Client: The target is a Coprococcus catus protein annotated as a predicted transcriptional regulator: MDHSESPIILRLKKATTELLLLSLLDEEDMYGYQLASEIKQRSHELCACKETSLYPILNRLLEKDLVSTSNVVTEKKKIRVYYHLSKTGKEYYEDMKKNYAAYITTVNNFLKLEV

The starting nanobody, numbered sequentially along its chain, is: EVQLVESGGGLVQPGGSLRLSCAASGFTFSSKIMAWFRQAPGKEREFVAESDPGGSTDYGASVVGRFTMSRDDSKNTVYLQMNSLRAEDTAVYYCAAKVMRGGGSPDAYWGQGTLVTVSS

Consultant: All structures and outcomes here come from a structural model, so they are likely but unverified predictions.

Client: What does lysine in place of the binder's Pro53, in CDR2, do?

Consultant: The variant is inferior to the starting design by the score. Pro53 rests against the target's Tyr31 and Tyr33, whereas the lysine version has no reliable placement on the target. A compact ring probably suits these aromatics better than a long, charged chain.

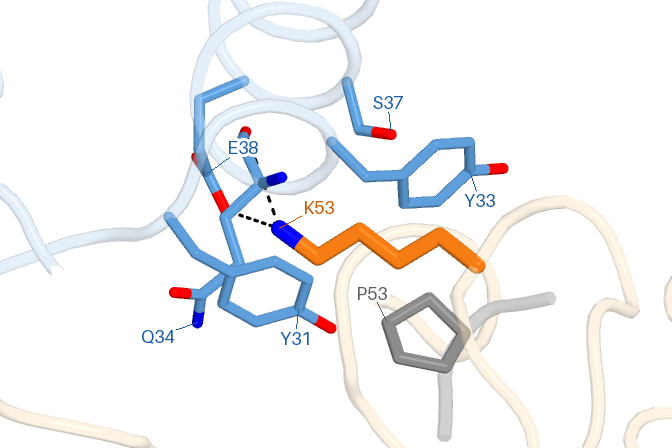
Lysine in place of Pro53 near the target's Tyr31 and Tyr33, with the old side chain gray, the new one orange and target residues blue. Dashes in these pictures mark polar contacts in a single prediction; a bond that most other predictions lack is treated as absent in the text.

Client: And proline in place of Arg101, in CDR3?

Consultant: The predicted effect is negative. Arg101 only grazes the target's Asp29, yet the binding mode becomes uncertain. That contact explains little; proline may distort the backbone beside the binder's Met100, which hydrogen-bonds to Asp29.

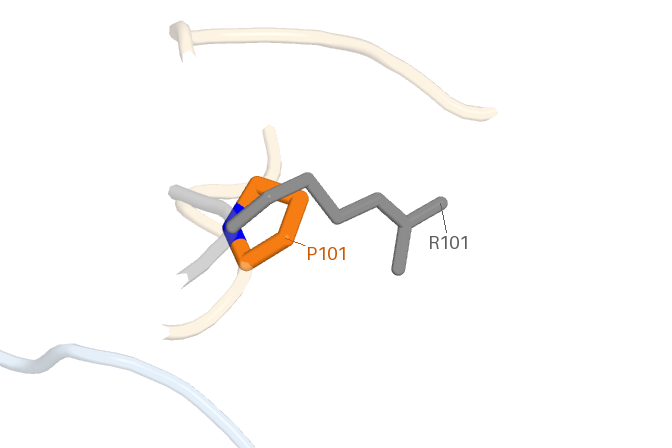
Proline in place of Arg101, with no target residue close enough to draw.

Client: What about threonine in place of Ser31 and proline in place of Ile33, both in CDR1, plus alanine in place of Asp58 in CDR2?

Consultant: Together they are computed to be unfavorable. On the target, Ser31 hydrogen-bonds to Glu38, Ile33 leans on Tyr31 and Arg80, and Asp58 lies against Lys76. The variant has no dependable pose, and no single swap can be blamed.

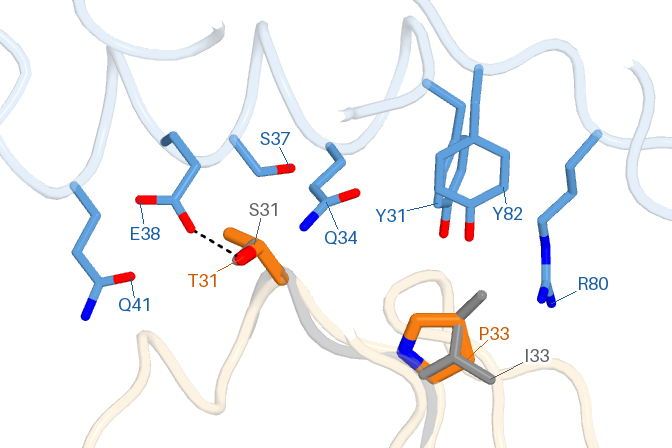
Threonine in place of Ser31 and proline in place of Ile33, with the target's Tyr31, Glu38 and Arg80.

Client: How does glutamate in place of Gly54, in CDR2, fare?

Consultant: It is far superior by the score and becomes the template, the design that later swaps build on. Glycine hardly reaches the target's Tyr33. Glutamate lies against both Tyr31 and Tyr33 and hydrogen-bonds to Tyr31, apparently filling unused space with a group suited to a tyrosine hydroxyl. Meanwhile the binder's Ser31 trades its bond to the target's Glu38 side chain for bonds to Ser37 and the Glu38 backbone, and the binder's Ile33 loses its packing.

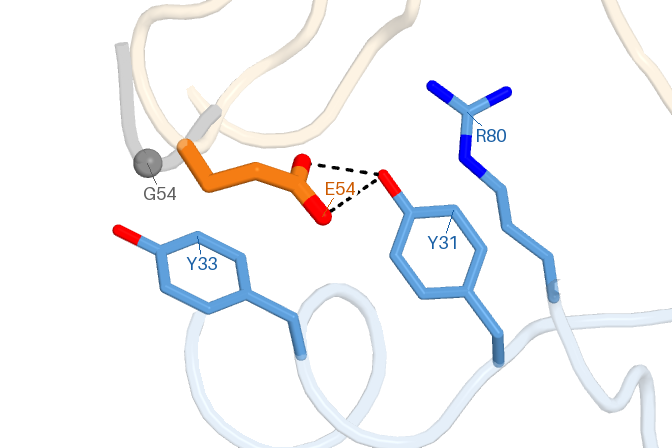
Glutamate in place of Gly54, with the target's Tyr31, Tyr33 and Arg80.

Client: What happens with phenylalanine in place of Ser31?

Consultant: The predicted effect is strongly negative. This CDR1 serine sits against a target helix, hydrogen-bonding to Gln34, Ser37 and Glu38. With phenylalanine, no convincing complex emerges. The ring lacks a hydroxyl and is probably too large for the spot.

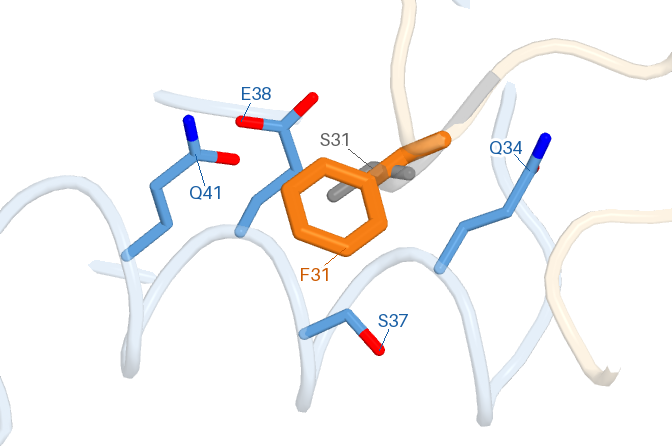
Phenylalanine in place of Ser31, with the target's Gln34, Ser37 and Glu38.

Client: And lysine in place of Gly103, in CDR3?

Consultant: The score is essentially unchanged, so the template stays. Glycine's backbone bonds to the target's His84. Lysine's backbone bonds to the target's Asp29 instead, while the binder's Gly104 loses its own bond there. The loop seems merely to exchange contacts.

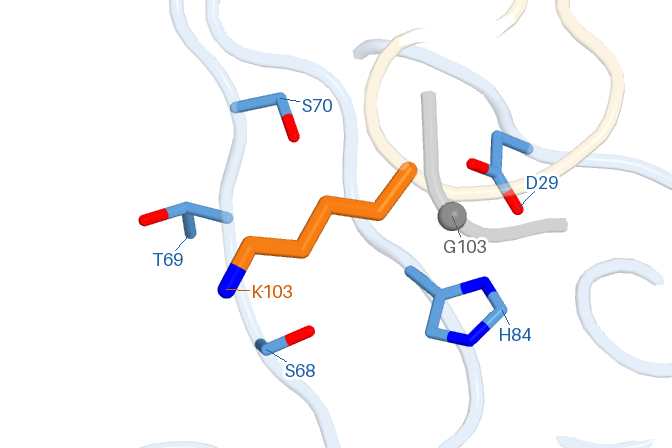
Lysine in place of Gly103, with the target's Asp29 and His84.

Client: What about glutamate in place of Ser56, in CDR2?

Consultant: It is computed to be neutral and is not kept. A hydrogen bond to the target's Lys76 gives way to a salt bridge with Lys78. The charges match, but pairing with a flexible lysine may be worth no more than the bond it replaces.

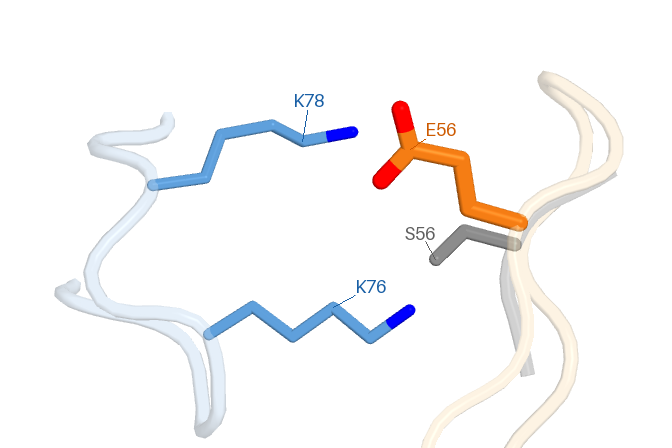
Glutamate in place of Ser56, with the target's Lys76 and Lys78.

Client: Suppose we combine threonine in place of Ser30, threonine in place of Ser31 and leucine in place of Pro53?

Consultant: That variant is far inferior by the score. Ser30, in CDR1, only brushes the target's Ser37 and Gln41, but Ser31 bonds to that helix and Pro53 rests on the target's Tyr33. Afterward, the pose is unreliable. Each replacement is bulkier, so crowding is plausible, though the effects cannot be separated.

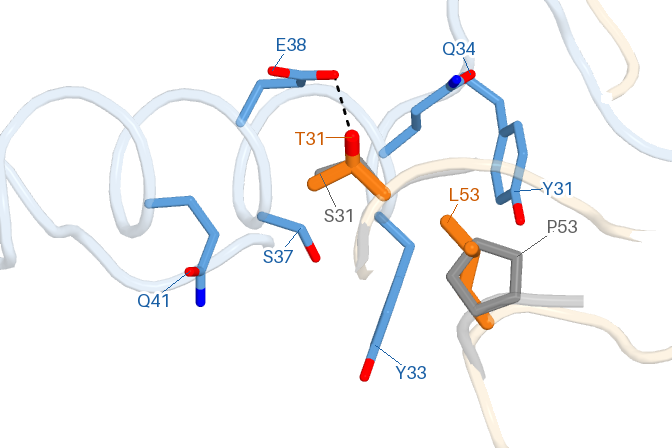
Threonine in place of Ser31 and leucine in place of Pro53, with the target's Tyr33, Ser37 and Glu38.

Client: What does tyrosine in place of Asp52, in CDR2, do?

Consultant: The predicted effect is negligible, and the template stands. Aspartate forms a salt bridge with the target's Arg80; tyrosine lies against Arg80 and Thr74 and hydrogen-bonds to the latter. The binder's Glu54 takes over the bridge, while its Asp58 pairs with the target's Lys78 and its Tyr59 backbone bonds to Lys76. These additions bring no net gain, for reasons the contacts leave unclear.

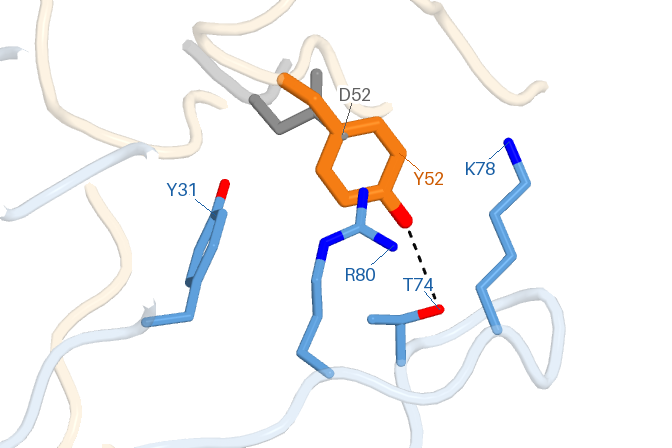
Tyrosine in place of Asp52, with the target's Thr74, Lys78 and Arg80.

Client: And serine in place of Asp52?

Consultant: This swap is computed to be favorable and enters the template. Serine gives up the salt bridge and scarcely meets the target's Arg80. The binder's Glu54 pairs with Arg80 instead, and its Ile33 regains contact with the target's Tyr31. Tyrosine also allows that new bridge, so serine's advantage may lie in easing a cluster of acids without adding bulk.

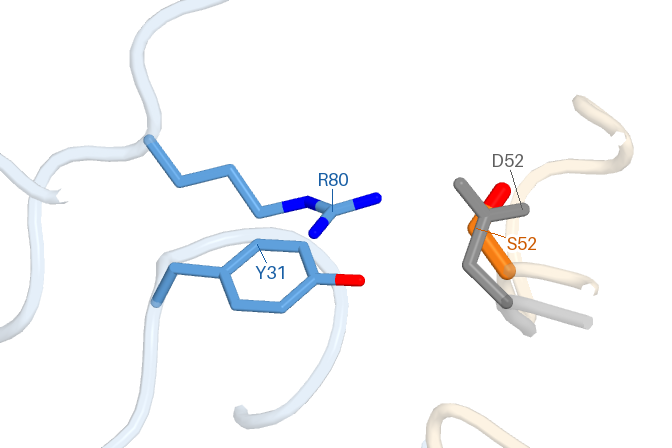
Serine in place of Asp52, with the target's Tyr31 and Arg80.

Client: How about alanine in place of Met100, in CDR3?

Consultant: By the score, it is far inferior. Methionine lies across the target's Asp29, Val72 and Tyr82, with a backbone-to-backbone hydrogen bond to Asp29. Alanine holds no lasting contact, and the binder's Ser31 also loses its bond to the target's Ser37. Leaving the greasy Val72 and Tyr82 patch uncovered probably loosens the interface.

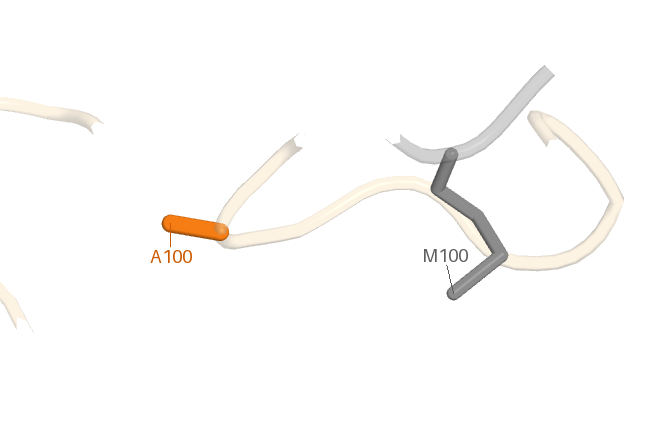
Alanine in place of Met100, with the old binder laid onto the new pose and no target residue close enough to draw.

Client: What about phenylalanine in place of Glu54?

Consultant: It is computed to be highly unfavorable, with no trustworthy pose. In this template, glutamate lies against the target's Tyr31 and Tyr33, hydrogen-bonds to Tyr31 and pairs with Arg80. Phenylalanine could in principle stack on tyrosines, but it can make neither polar interaction, which likely matters more.

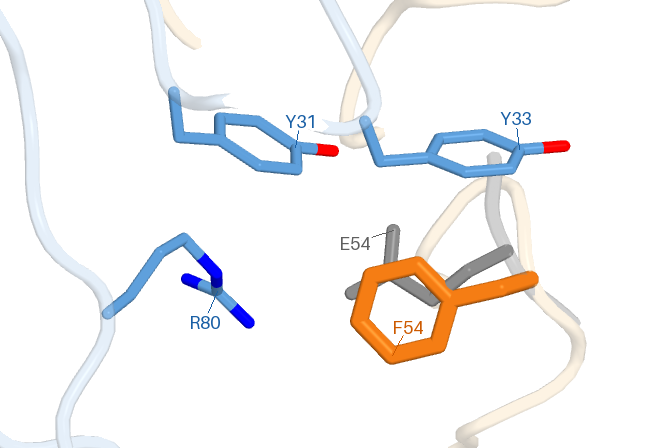
Phenylalanine in place of Glu54, with the target's Tyr31, Tyr33 and Arg80.

Client: And aspartate in place of Ser31?

Consultant: A strongly negative effect is predicted. Serine's bonds to the target's Gln34, Ser37 and Glu38 give way to an uncertain placement. Aspartate puts a negative charge beside Glu38 and, like phenylalanine, lacks a hydroxyl to donate a hydrogen bond. The site seems to need a small, neutral donor.

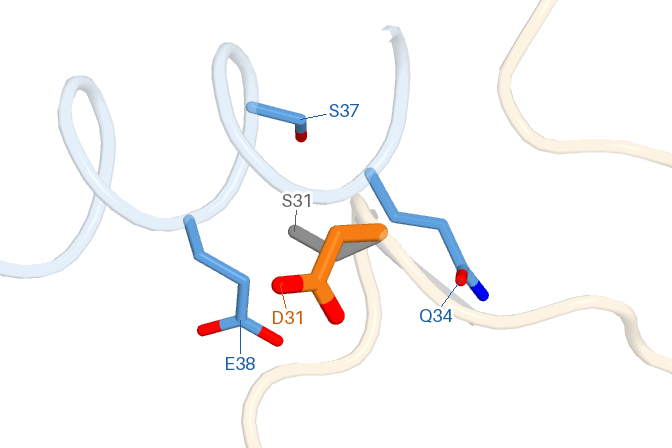
Aspartate in place of Ser31, laid onto the earlier design's pose, with the target's Gln34, Ser37 and Glu38.

Client: What if we take arginine in place of Lys32 in CDR1, with alanine in place of Met100 and leucine in place of Pro106 in CDR3?

Consultant: The combination is superior by the score, and all three swaps join the template. Arg32 keeps lysine's salt bridge with the target's Glu28. Ala100 touches the target's Asp29 and Tyr82 but lacks methionine's backbone bond and reach to Val72. Leu106 covers Val72 and Tyr82, where proline has no lasting contact. Elsewhere, the binder's Tyr59 gains a backbone bond to the target's Lys76, and its Ser31 loses one to Gln34.

Since alanine alone is so costly, leucine plausibly takes over methionine's job, though no variant isolates Leu106 or Arg32.

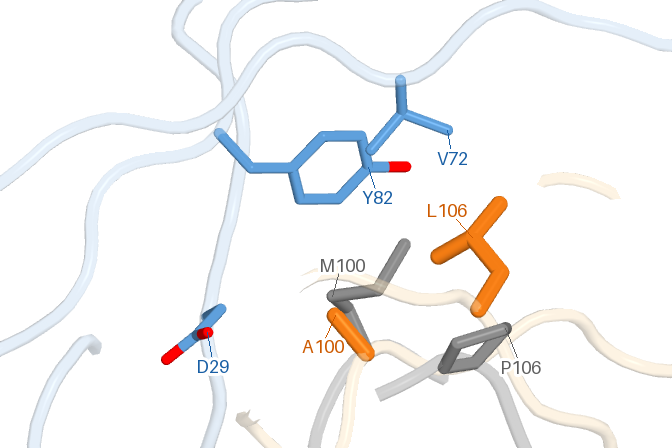
Alanine in place of Met100 and leucine in place of Pro106, with the target's Asp29, Val72 and Tyr82.

Client: How about proline in place of Thr57 in CDR2, with leucine in place of Lys98 and arginine in place of Gly102 in CDR3?

Consultant: This set is computed to be very unfavorable. Position 57 has no stable contact either way, and position 98 loses a faint one with the target's Glu75. Gly102 only skims the target's Asp29, whereas arginine lies against His84 and hydrogen-bonds to it. However, the binder's Ala100 comes off Asp29 and its Leu106 comes off Tyr82. CDR3 may be shifting from its seat, though the cause cannot be pinned on one swap.

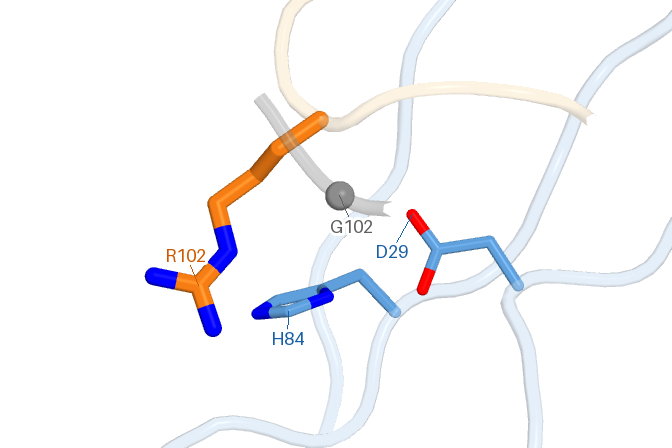
Arginine in place of Gly102, with the target's Asp29 and His84.

Client: What does isoleucine in place of Glu54 do?

Consultant: The variant is far inferior by the score and has no credible pose. Isoleucine offers a branched hydrocarbon where glutamate bonds to the target's Tyr31 and Arg80. As with phenylalanine, hydrophobic bulk seems no substitute for the carboxylate.

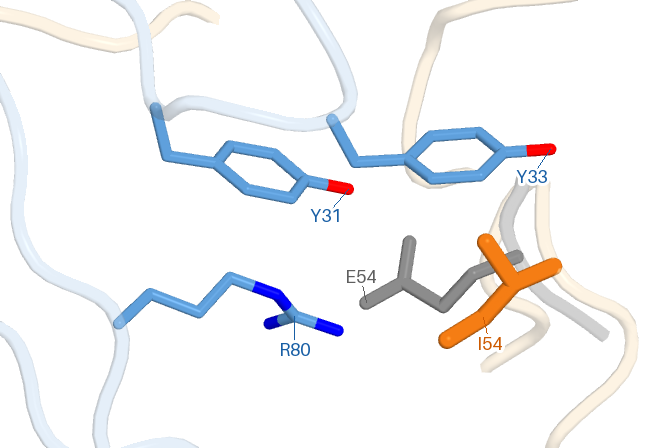
Isoleucine in place of Glu54, laid onto the earlier design's pose, with the target's Tyr31, Tyr33 and Arg80.

Client: And leucine in place of Lys98 on its own?

Consultant: The score hardly moves, and the swap is not kept. The light touch on the target's Glu75 disappears, and the binder's Ser56 gains a hydrogen bond to the target's Lys78. The earlier triple swap's loss therefore probably involves Pro57, Arg102 or an interplay among the swaps.

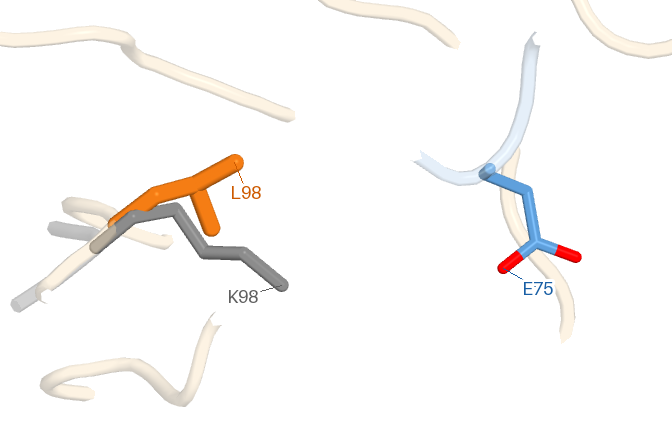
Leucine in place of Lys98, with the target's Glu75.

Client: What about leucine in place of Glu54?

Consultant: The predicted effect is sharply negative, and the complex is poorly defined. Leucine is close to glutamate in size but cannot bond to the target's Tyr31 or pair with Arg80. With three differently shaped hydrophobic residues faring alike, the missing polar group is the likeliest explanation.

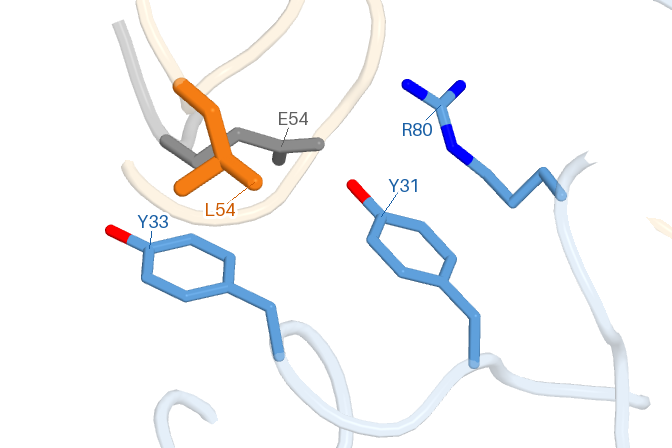
Leucine in place of Glu54, with the target's Tyr31, Tyr33 and Arg80.

Client: Which design is best overall?

Consultant: The one carrying Arg32, Ser52, Glu54, Ala100 and Leu106. It is far superior to the start by the score, and its interface is predicted with confidence: EVQLVESGGGLVQPGGSLRLSCAASGFTFSSRIMAWFRQAPGKEREFVAESSPEGSTDYGASVVGRFTMSRDDSKNTVYLQMNSLRAEDTAVYYCAAKVARGGGSLDAYWGQGTLVTVSS

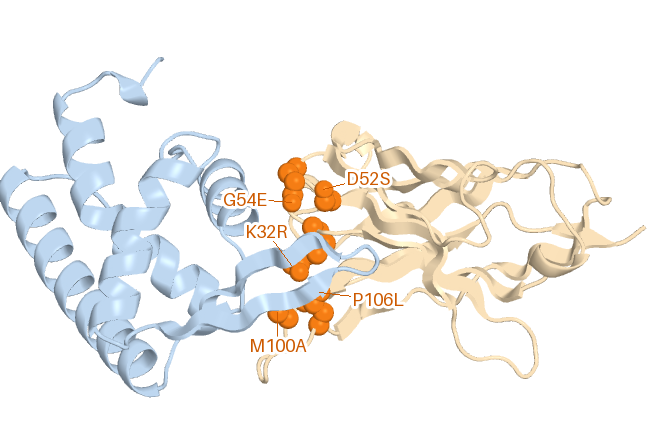
The whole final complex, with the target pale blue, the binder pale orange and the side chains that differ from the start as orange spheres.

Client: So what does this target want from a binder?

Consultant: The predictions most clearly favor glutamate at binder position 54, facing the target's Tyr31, Tyr33 and Arg80. Around it, they favor a small, neutral residue at 52 and proline at 53, with the binder's Glu50 also pairing with Arg80.

In CDR1, they favor serine at 31 against the target's Ser37 and Glu38. The best design also keeps Thr28 on that helix and a positive residue at 32 opposite the target's Glu28. In CDR3, they favor hydrophobic cover for the target's Val72 and Tyr82, from either Met100 or, apparently, Leu106 alongside Ala100.

They disfavor hydrophobic residues at 54, bulk or negative charge at 31, lysine at 53, proline at 101, and shrinking Met100 with nothing to replace it. The single swaps at 56, 98 and 103 make little predicted difference, and extra contacts alone do not ensure a superior design.